# Side chains at the interface with a TY-Chap domain

The target was the TY-Chap central domain-containing protein from Symbiobacterium.

Target sequence: MNKAEMYYEYLKEEGYVPRYDSDGDIVFKVEGLTYLLFASEDDEPFFRLCLPNIWKVESAAERERALAAACRVNAEIKVVKLHLVEDNVWASVEMLIDPPEGFKPVFDRALKIVRLGAERFVSYMNTPVQ

Starting binder sequence: MKKIYRKYKKRLKNGEFEEIELKNKEDLKELLKDFGLKNFFGDVSKIDEEDYFDIVYFLVRVGLIEFID

A model of the two together, with the target as the first chain:
């Protein structure tokens, strides 16, 4: 069973509704949010769970605000990183897990952490500047 | 099942709140744009009722809107 199949079967067992996207990565929805679970075979220990495209940056001023908010969240919340992919902010939980099935006992926490990071980033982006 | 729309307190850029009404997905779509979330939930025009309220609950959880009752 390769890593993609292991992730997919685990998600099914836990009651999620996963599907493969066109790249072979796994997509599933929880409480209105669509998560992306990367299943690259090139780096066996690497686990990456994301909420993609949480914020579209449309100006230089907005980019500065987004980077400041991301830096703040990254300092406050373990494990999650808020980062730009071109003009969109992503929230990612990235871990080195060996052997790969070791993701199972920490998956629920990783899911909560990536959501918490996204939530706090959105909150900071909509906080008034004094 | 009786569908219930909601009035909410919407957080303004100055930190104060104003009363708004979300009647449908189009109102939610416009609210998300105002908060910079136009991409986050995908194409809101195609979501079902459960997804609609999950998004509303997200906005409440992050403090951008509040229930009025």
């Amino acid at each position: 069973m390769n890593k993609a199949e292991m992730y997919y079967e685990y998600l099914k067992e836990e009651g999620y509704v996963p599907r493969y996207d066109s790249d072979g990565d796994i997509v599933f929805k929880v409480e209105g949010l669509t998560y992306l679970l990367f299943a690259s075979e090139d780096d066996e220990p690497f686990f990456r769970l994301c909420l993609p495209n949480i914020w579209k940056v449309e100006s230089a001023a907005e980019r500065e605000r987004a980077l400041a908010a991301a830096c703040r969240v990254n300092a406050e919340i373990k494990v999650v990183k808020l980062h730009l992919v071109e003009d969109n902010v992503w929230a990612s939980v990235e871990m080195l897990i060996d052997p790969p099935e070791g993701f199972k006992p920490v998956f629920d926490r990783a899911l909560k952490i990536v959501r918490l990071g996204a939530e706090r980033f959105v909150s900071y982006m909509n906080t008034p500047v004094q | 099942m009786k569908k219930i729309y909601r009035k909410y307190k919407k957080r303004l850029k100055n930190g104060e709140f104003e009363e708004i009404e979300l009647k449908n997905k189009e109102d939610l779509k416009e609210l998300l744009k105002d908060f910079g979330l136009k991409n986050f939930f995908g194409d809101v025009s195609k979501i079902d009722e459960e997804d609609y309220f999950d998004i509303v609950y997200f906005l409440v959880r992050v403090g951008l809107i509040e229930f009025i009752d």

All structures and binding outcomes described here were predicted by computation, and none was measured.

## The binder's loops and second helix

Each round edited the template, meaning the best design so far, initially the starting binder. In round 1, the loop edit L64D likely made the binder a looser partner than the template. Binder L64 had rested against N126 on a target helix, whereas the aspartate variant could not be placed reliably. A short, charged side chain is costly to remove from water, which may explain why it substituted poorly.

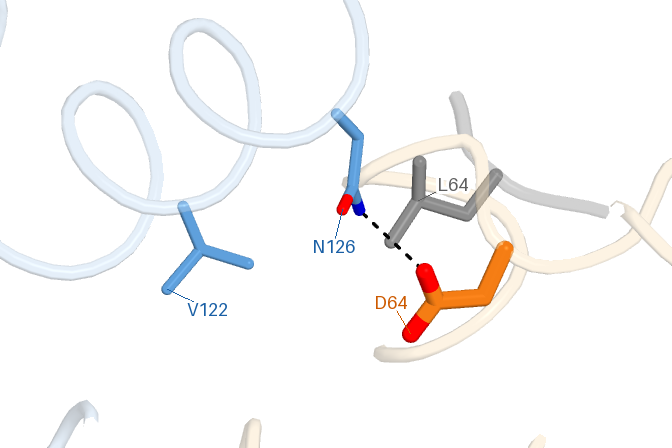
Binder edit L64D near target V122 and N126, with the old side chain in gray, the new one in orange and target residues in blue. Dashes in these pictures mark polar contacts in a single prediction; the text follows the consensus of the predictions, so the two can differ.

For the F40V variant of round 2, predicted affinity declined. From a binder loop, F40 had reached a hydrophobic patch formed by target L33, L51 and I54. Valine gave no dependable model of the complex. It is also hydrophobic, but was probably too short to reach that patch well.

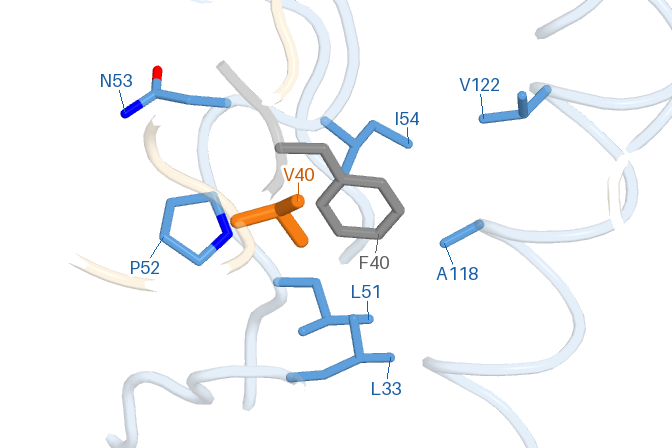
Binder edit F40V among target residues including L33, L51 and I54.

Round 3 tested D51E in the binder's second helix, and predicted binding was about unchanged, so the template stayed. Aspartate and glutamate each formed a salt bridge with target K29. The charge was conserved, and the flexible lysine presumably accommodated the extra length.

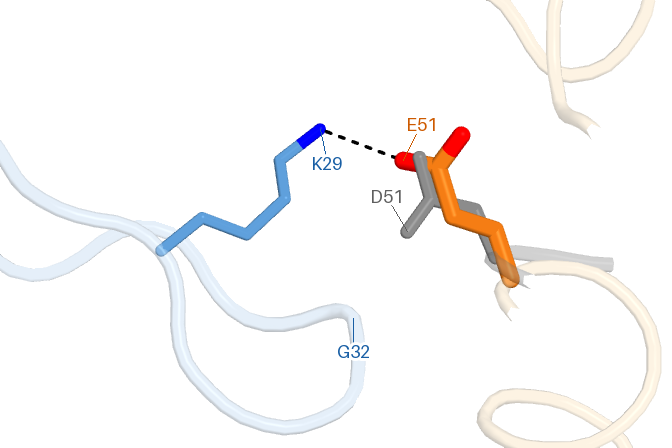
Binder edit D51E beside target K29 and G32.

The L37K variant of round 4 was predicted to associate less readily than the template. Binder loop residue L37 had nestled against target W55 and V122, and with lysine the binding geometry became uncertain. The likely difficulty was a positive charge placed against aromatic and aliphatic side chains that suited leucine.

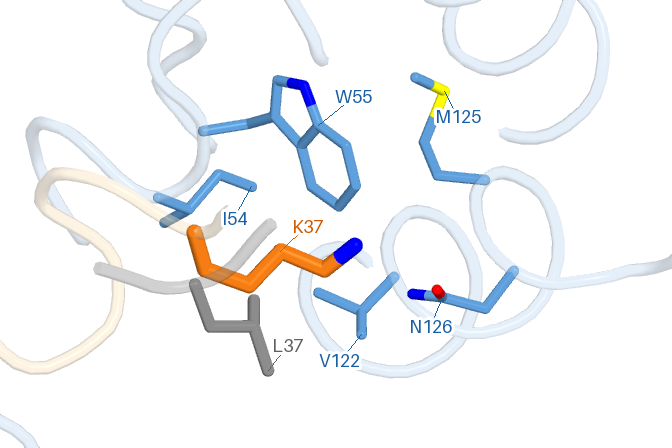
The L37K variant laid onto the earlier design's pose, near target I54, W55, V122, M125 and N126.

In round 5, F58L in the second helix likely loosened binding relative to the template. The ring of binder F58 had spanned target L33, on a strand, and target E119 and V122, on a helix. No trustworthy arrangement emerged for leucine, which may have been too small to bridge the two elements.

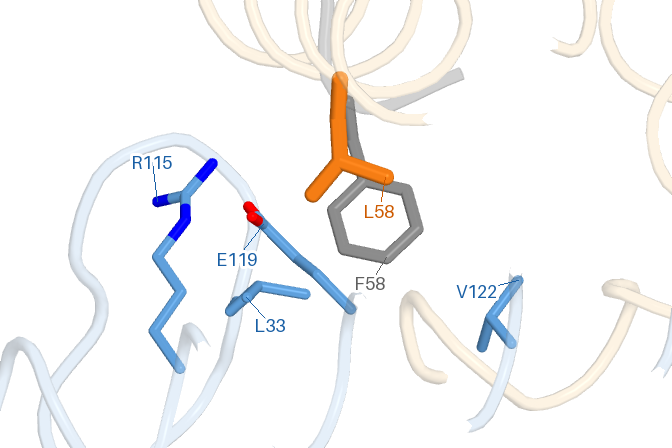
Binder edit F58L with target L33, R115, E119 and V122.

For round 6's F40L variant, predicted affinity improved, and it became the template. Binder L40 still touched target L33 and I54, though no longer L51, and binder F41 gained contact with target G32. Binder K38 lost its packing against target K56, and binder N39 its hydrogen bond to target N88. These exchanges alone did not explain the gain. Perhaps leucine offered the reach that valine lacked while fitting more easily than a rigid ring.

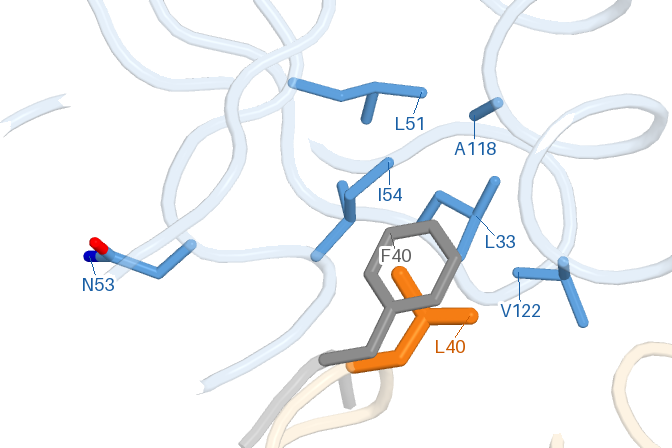
Binder edit F40L among target residues including L33, L51 and I54.

Round 7 introduced V56I in the second helix, and computed binding improved. The edit joined F40L in the template. Neither side chain touched the target consistently. Binder D51 even lost its salt bridge to target K29, and binder D54 its hydrogen bond to the backbone of target G32, so the contacts did not account for the result. Isoleucine may have helped within the binder, through fuller packing or its greater tendency to form a helix.

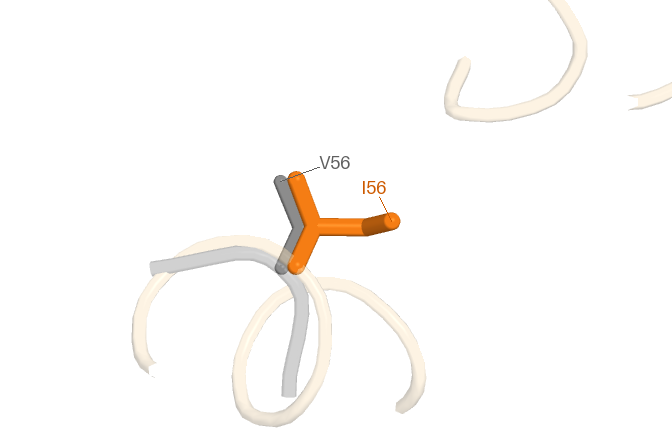
Binder edit V56I, with no target residue close enough to be drawn.

## Aromatic positions facing target L33 and N126

Round 8's F58N variant was predicted to associate far less readily than the template. Where binder F58 had covered target L33, E119 and V122, asparagine left the complex without a well-defined arrangement. A small polar amide probably could not replace the ring's broad nonpolar surface.

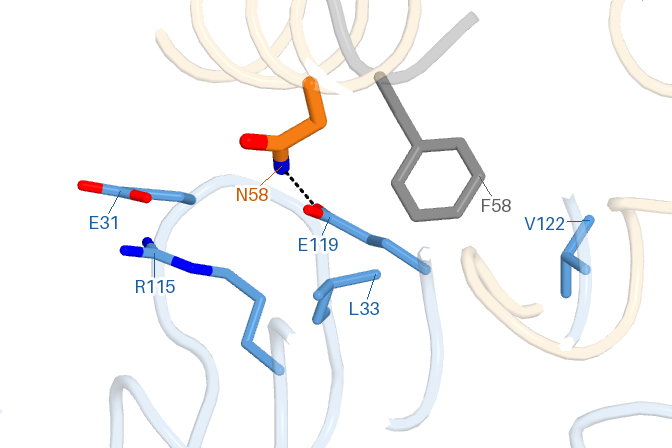
Binder edit F58N with target E31, L33, R115, E119 and V122.

In round 9, F35W in the binder's first helix likely made binding much looser. Binder F35 had lain against target N126 and also hydrogen-bonded to it through its own backbone. The tryptophan variant could not be positioned with confidence. Aromatic character was apparently insufficient, and the larger ring system may not have fitted.

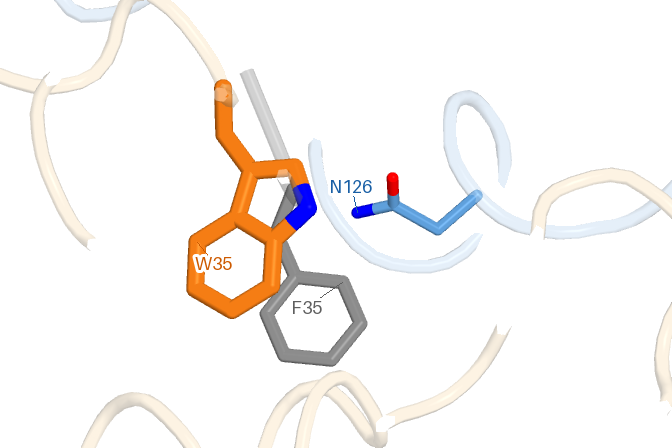
Binder edit F35W beside target N126.

For the F41S variant of round 10, predicted affinity fell sharply. Binder loop residue F41 had lain over target G32 and L33, but serine made no lasting contact, and the binder shifted. Binder F35 lost its hold on target N126, and binder L37 left target W55. New hydrogen bonds linked binder R11 and G36 to the target backbone at N126 and K56, respectively, while binder K38 met target N53. These apparently did not compensate, suggesting that the ring had helped to seat the whole loop.

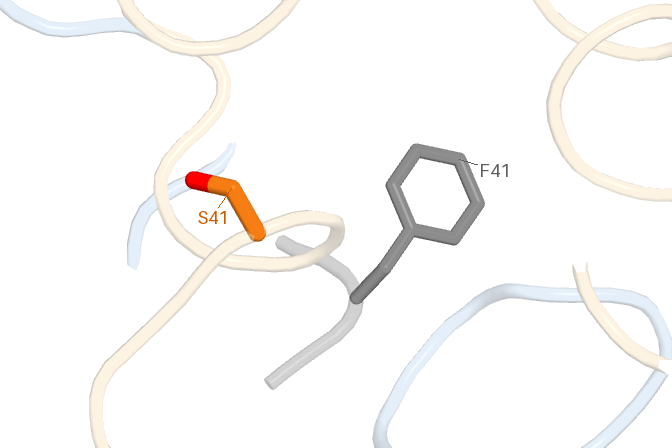
Binder edit F41S, with the old binder laid onto the new pose and no target residue close enough to be drawn.

Round 11 tried F35I, and predicted binding was greatly weakened. The template's packing and backbone hydrogen bond at target N126 gave way to an unreliable model. Isoleucine branches close to the backbone and lacks a flat face. Together with the tryptophan result, this suggested that binder position 35 depended on phenylalanine's particular size and shape.

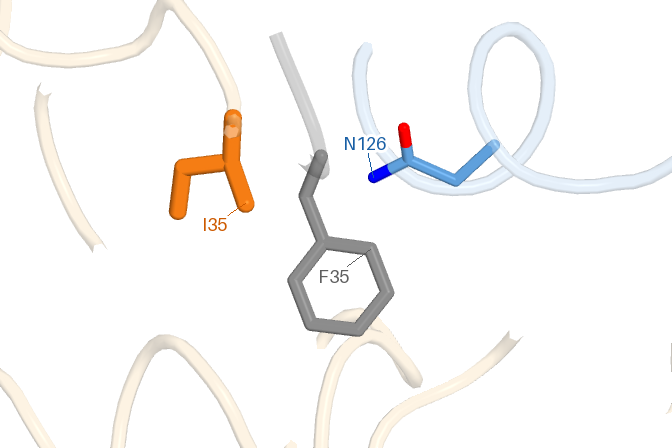
Binder edit F35I beside target N126.

The F41N variant of round 12 was expected to associate much less readily than the template. Binder N41 still touched target L33 and formed hydrogen bonds to the backbone of target G32 and T34. Binder N39 regained its bond to target N88, and binder D48 and E50 paired with target K29, but binder L40 lost contact with target I54. Polar groups give up bonds to water when they pair, so the new interactions probably repaid little of the lost nonpolar packing.

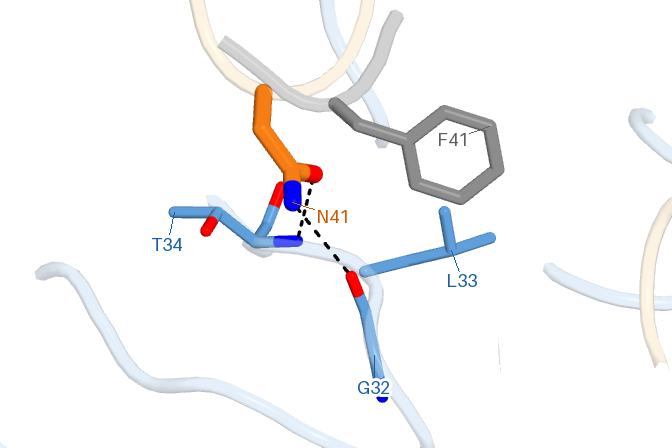
Binder edit F41N near target G32, L33 and T34, with the old binder laid onto the new pose.

In round 13, F41L likely produced a far looser binder. Leucine did not maintain the ring's contacts with target G32 and L33, and the binder moved. Binder G36, D51 and V62 picked up interactions with target K56, K29 and V122, respectively, while binder F35 parted from target N126 and binder K38 from target E58. Hydrophobicity alone thus seemed inadequate at position 41. Glycine leaves the target backbone exposed, and a flat ring may lie especially well on it.

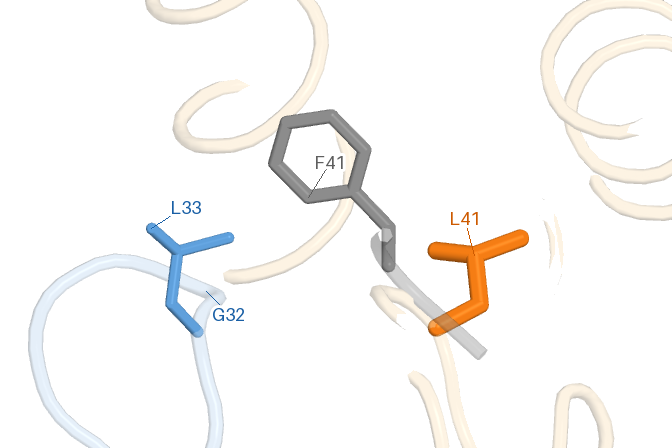
Binder edit F41L near target G32 and L33.

For round 14's F58H variant, computed affinity declined steeply. No dependable arrangement replaced the packing of binder F58 on target L33, E119 and V122. Histidine kept a flat ring, but a smaller and more polar one, probably a poor match for the target's leucine and valine.

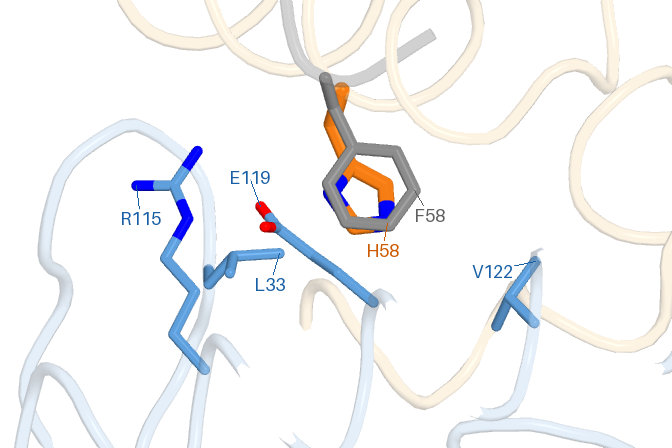
Binder edit F58H with target L33, R115, E119 and V122.

Round 15 repeated F58L, now on the template carrying F40L and V56I, and predicted binding was much weaker. Binder L58 reached target L33 but missed E119 and V122. Binder L37 also left target W55, and binder D54 left target G32, which binder D51 now touched. Salt bridges from binder D48 and D51 to target K29 did not rescue the variant. This supported the inference that position 58 had to span both strand and helix.

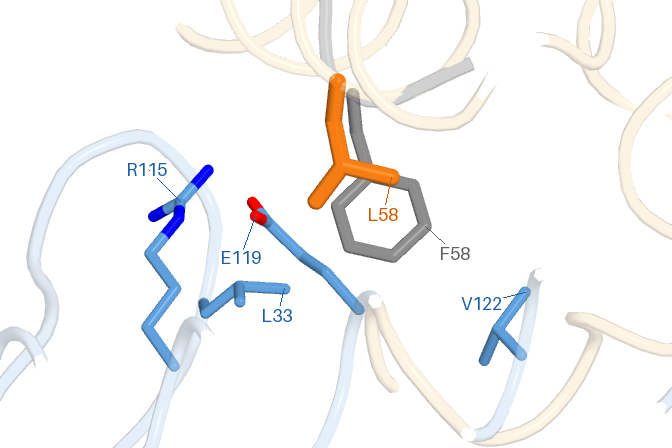
Binder edit F58L alongside target L33, R115, E119 and V122.

## The target's C-terminal stretch

The R11L variant of round 16 was predicted to associate more readily than the template, and the edit was carried forward. On the binder's first strand, R11 had only grazed target N126 and P128. Leucine settled against P128, and binder R61 gained packing on target E119. Proline's ring is nonpolar, so a compact hydrophobic neighbor plausibly suited it better than a long, charged one.

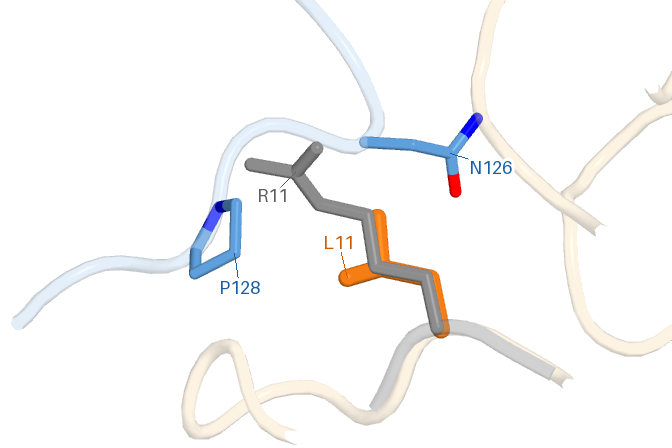
Binder edit R11L near target N126 and P128.

In round 17, the nearby loop edit N14Y likely made the binder tighter, and it too entered the template. Binder N14 had merely brushed target P128 and Q130. Tyrosine lay against target V129, as did binder K13 after the edit. The larger side chain probably extended the interface by covering a nonpolar residue that asparagine had left alone.

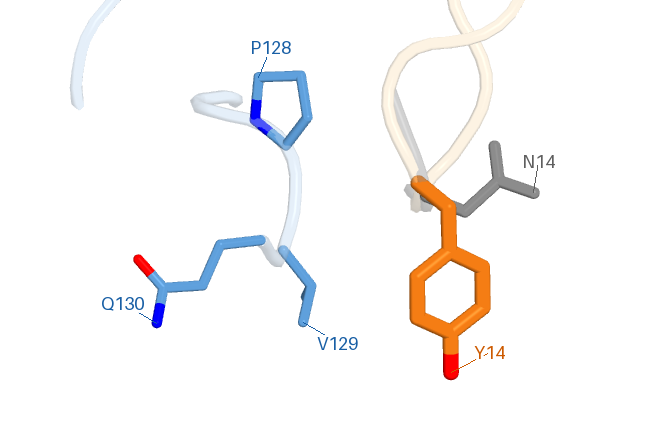
Binder edit N14Y near target P128, V129 and Q130.

For the L11F variant of round 18, predicted affinity dropped markedly. Binder L11 had rested on target P128, but phenylalanine found no stable contact. Binder K13 and Y14 both lost their packing on target V129, and the backbone hydrogen bond between K13 and V129 disappeared, although binder D51 regained its salt bridge with target K29. The bulkier ring may have kept the target's tail from lying along the binder.

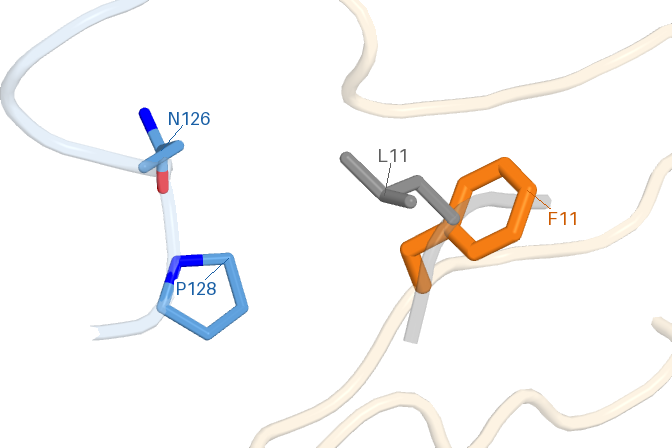
Binder edit L11F near target N126 and P128.

Round 19 tested L64T, and modelled binding was greatly weakened. Threonine replaced leucine's packing on target N126 with a hydrogen bond. Binder L11 moved from target P128 to N126, and binder K13 lost its packing and backbone bond with target V129. Contacts gained by binder D51 with target K29 and binder V62 with target V122 did not make up the difference. As with aspartate, a short polar side chain seemed unable to replace leucine's nonpolar bulk.

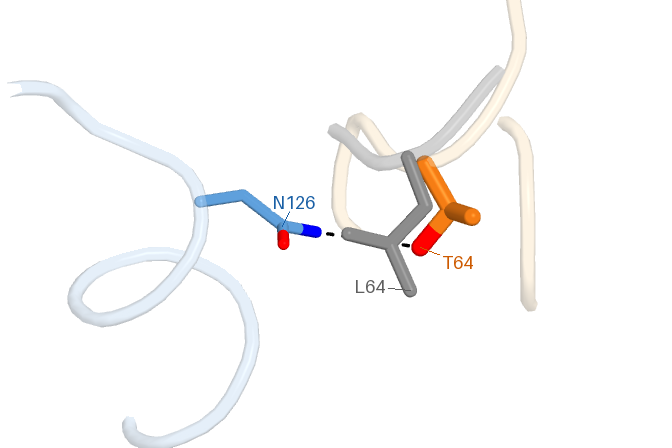
Binder edit L64T beside target N126, with the old binder laid onto the new pose.

## The interface as a whole

The best design of the series was the template from round 17, carrying R11L, N14Y, F40L and V56I. It was predicted to bind far better than the starting binder, and its interface was modelled with confidence.

Final binder sequence: MKKIYRKYKKLLKYGEFEEIELKNKEDLKELLKDFGLKNLFGDVSKIDEEDYFDIIYFLVRVGLIEFID

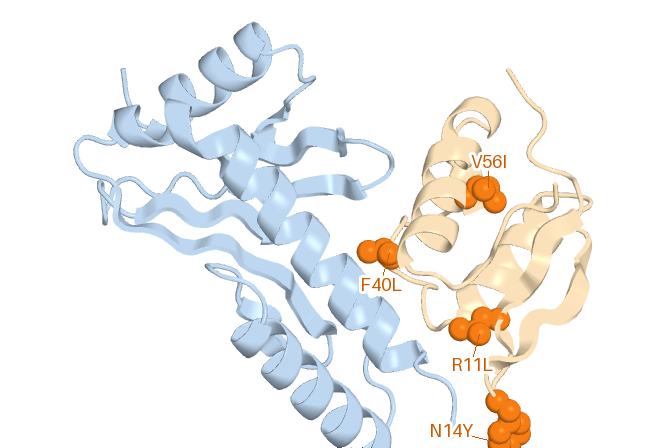
The whole final complex, with the target in pale blue, the binder in pale orange and the side chains that differ from the start as orange spheres.

The predictions favored a closely fitted nonpolar core. Binder F41 covered target G32 and L33, binder F58 bridged target L33 to E119 and V122, and binder F35 met target N126. Phenylalanine outranked every replacement tried at these positions. Leucine was preferred at binder position 37 against target W55 and V122, at 40 against target L33 and I54, and at 64 against target N126.

Along the target's tail, the models favored binder L11 against target P128 and binder Y14 against target V129, with a backbone hydrogen bond from binder K13 alongside. Away from the interface, they preferred isoleucine to valine at binder position 56. Salt bridges from binder K38 to target E58 and binder R61 to target E119 were present but never tested directly, while pairing with target K29 appeared dispensable.

The edits to avoid, by these predictions, were charged or polar residues at the packing positions, even when they added hydrogen bonds, and hydrophobic residues of unsuitable size or shape. In the binder, those were valine at 40, leucine at 41 or 58, isoleucine or tryptophan at 35, and phenylalanine at 11.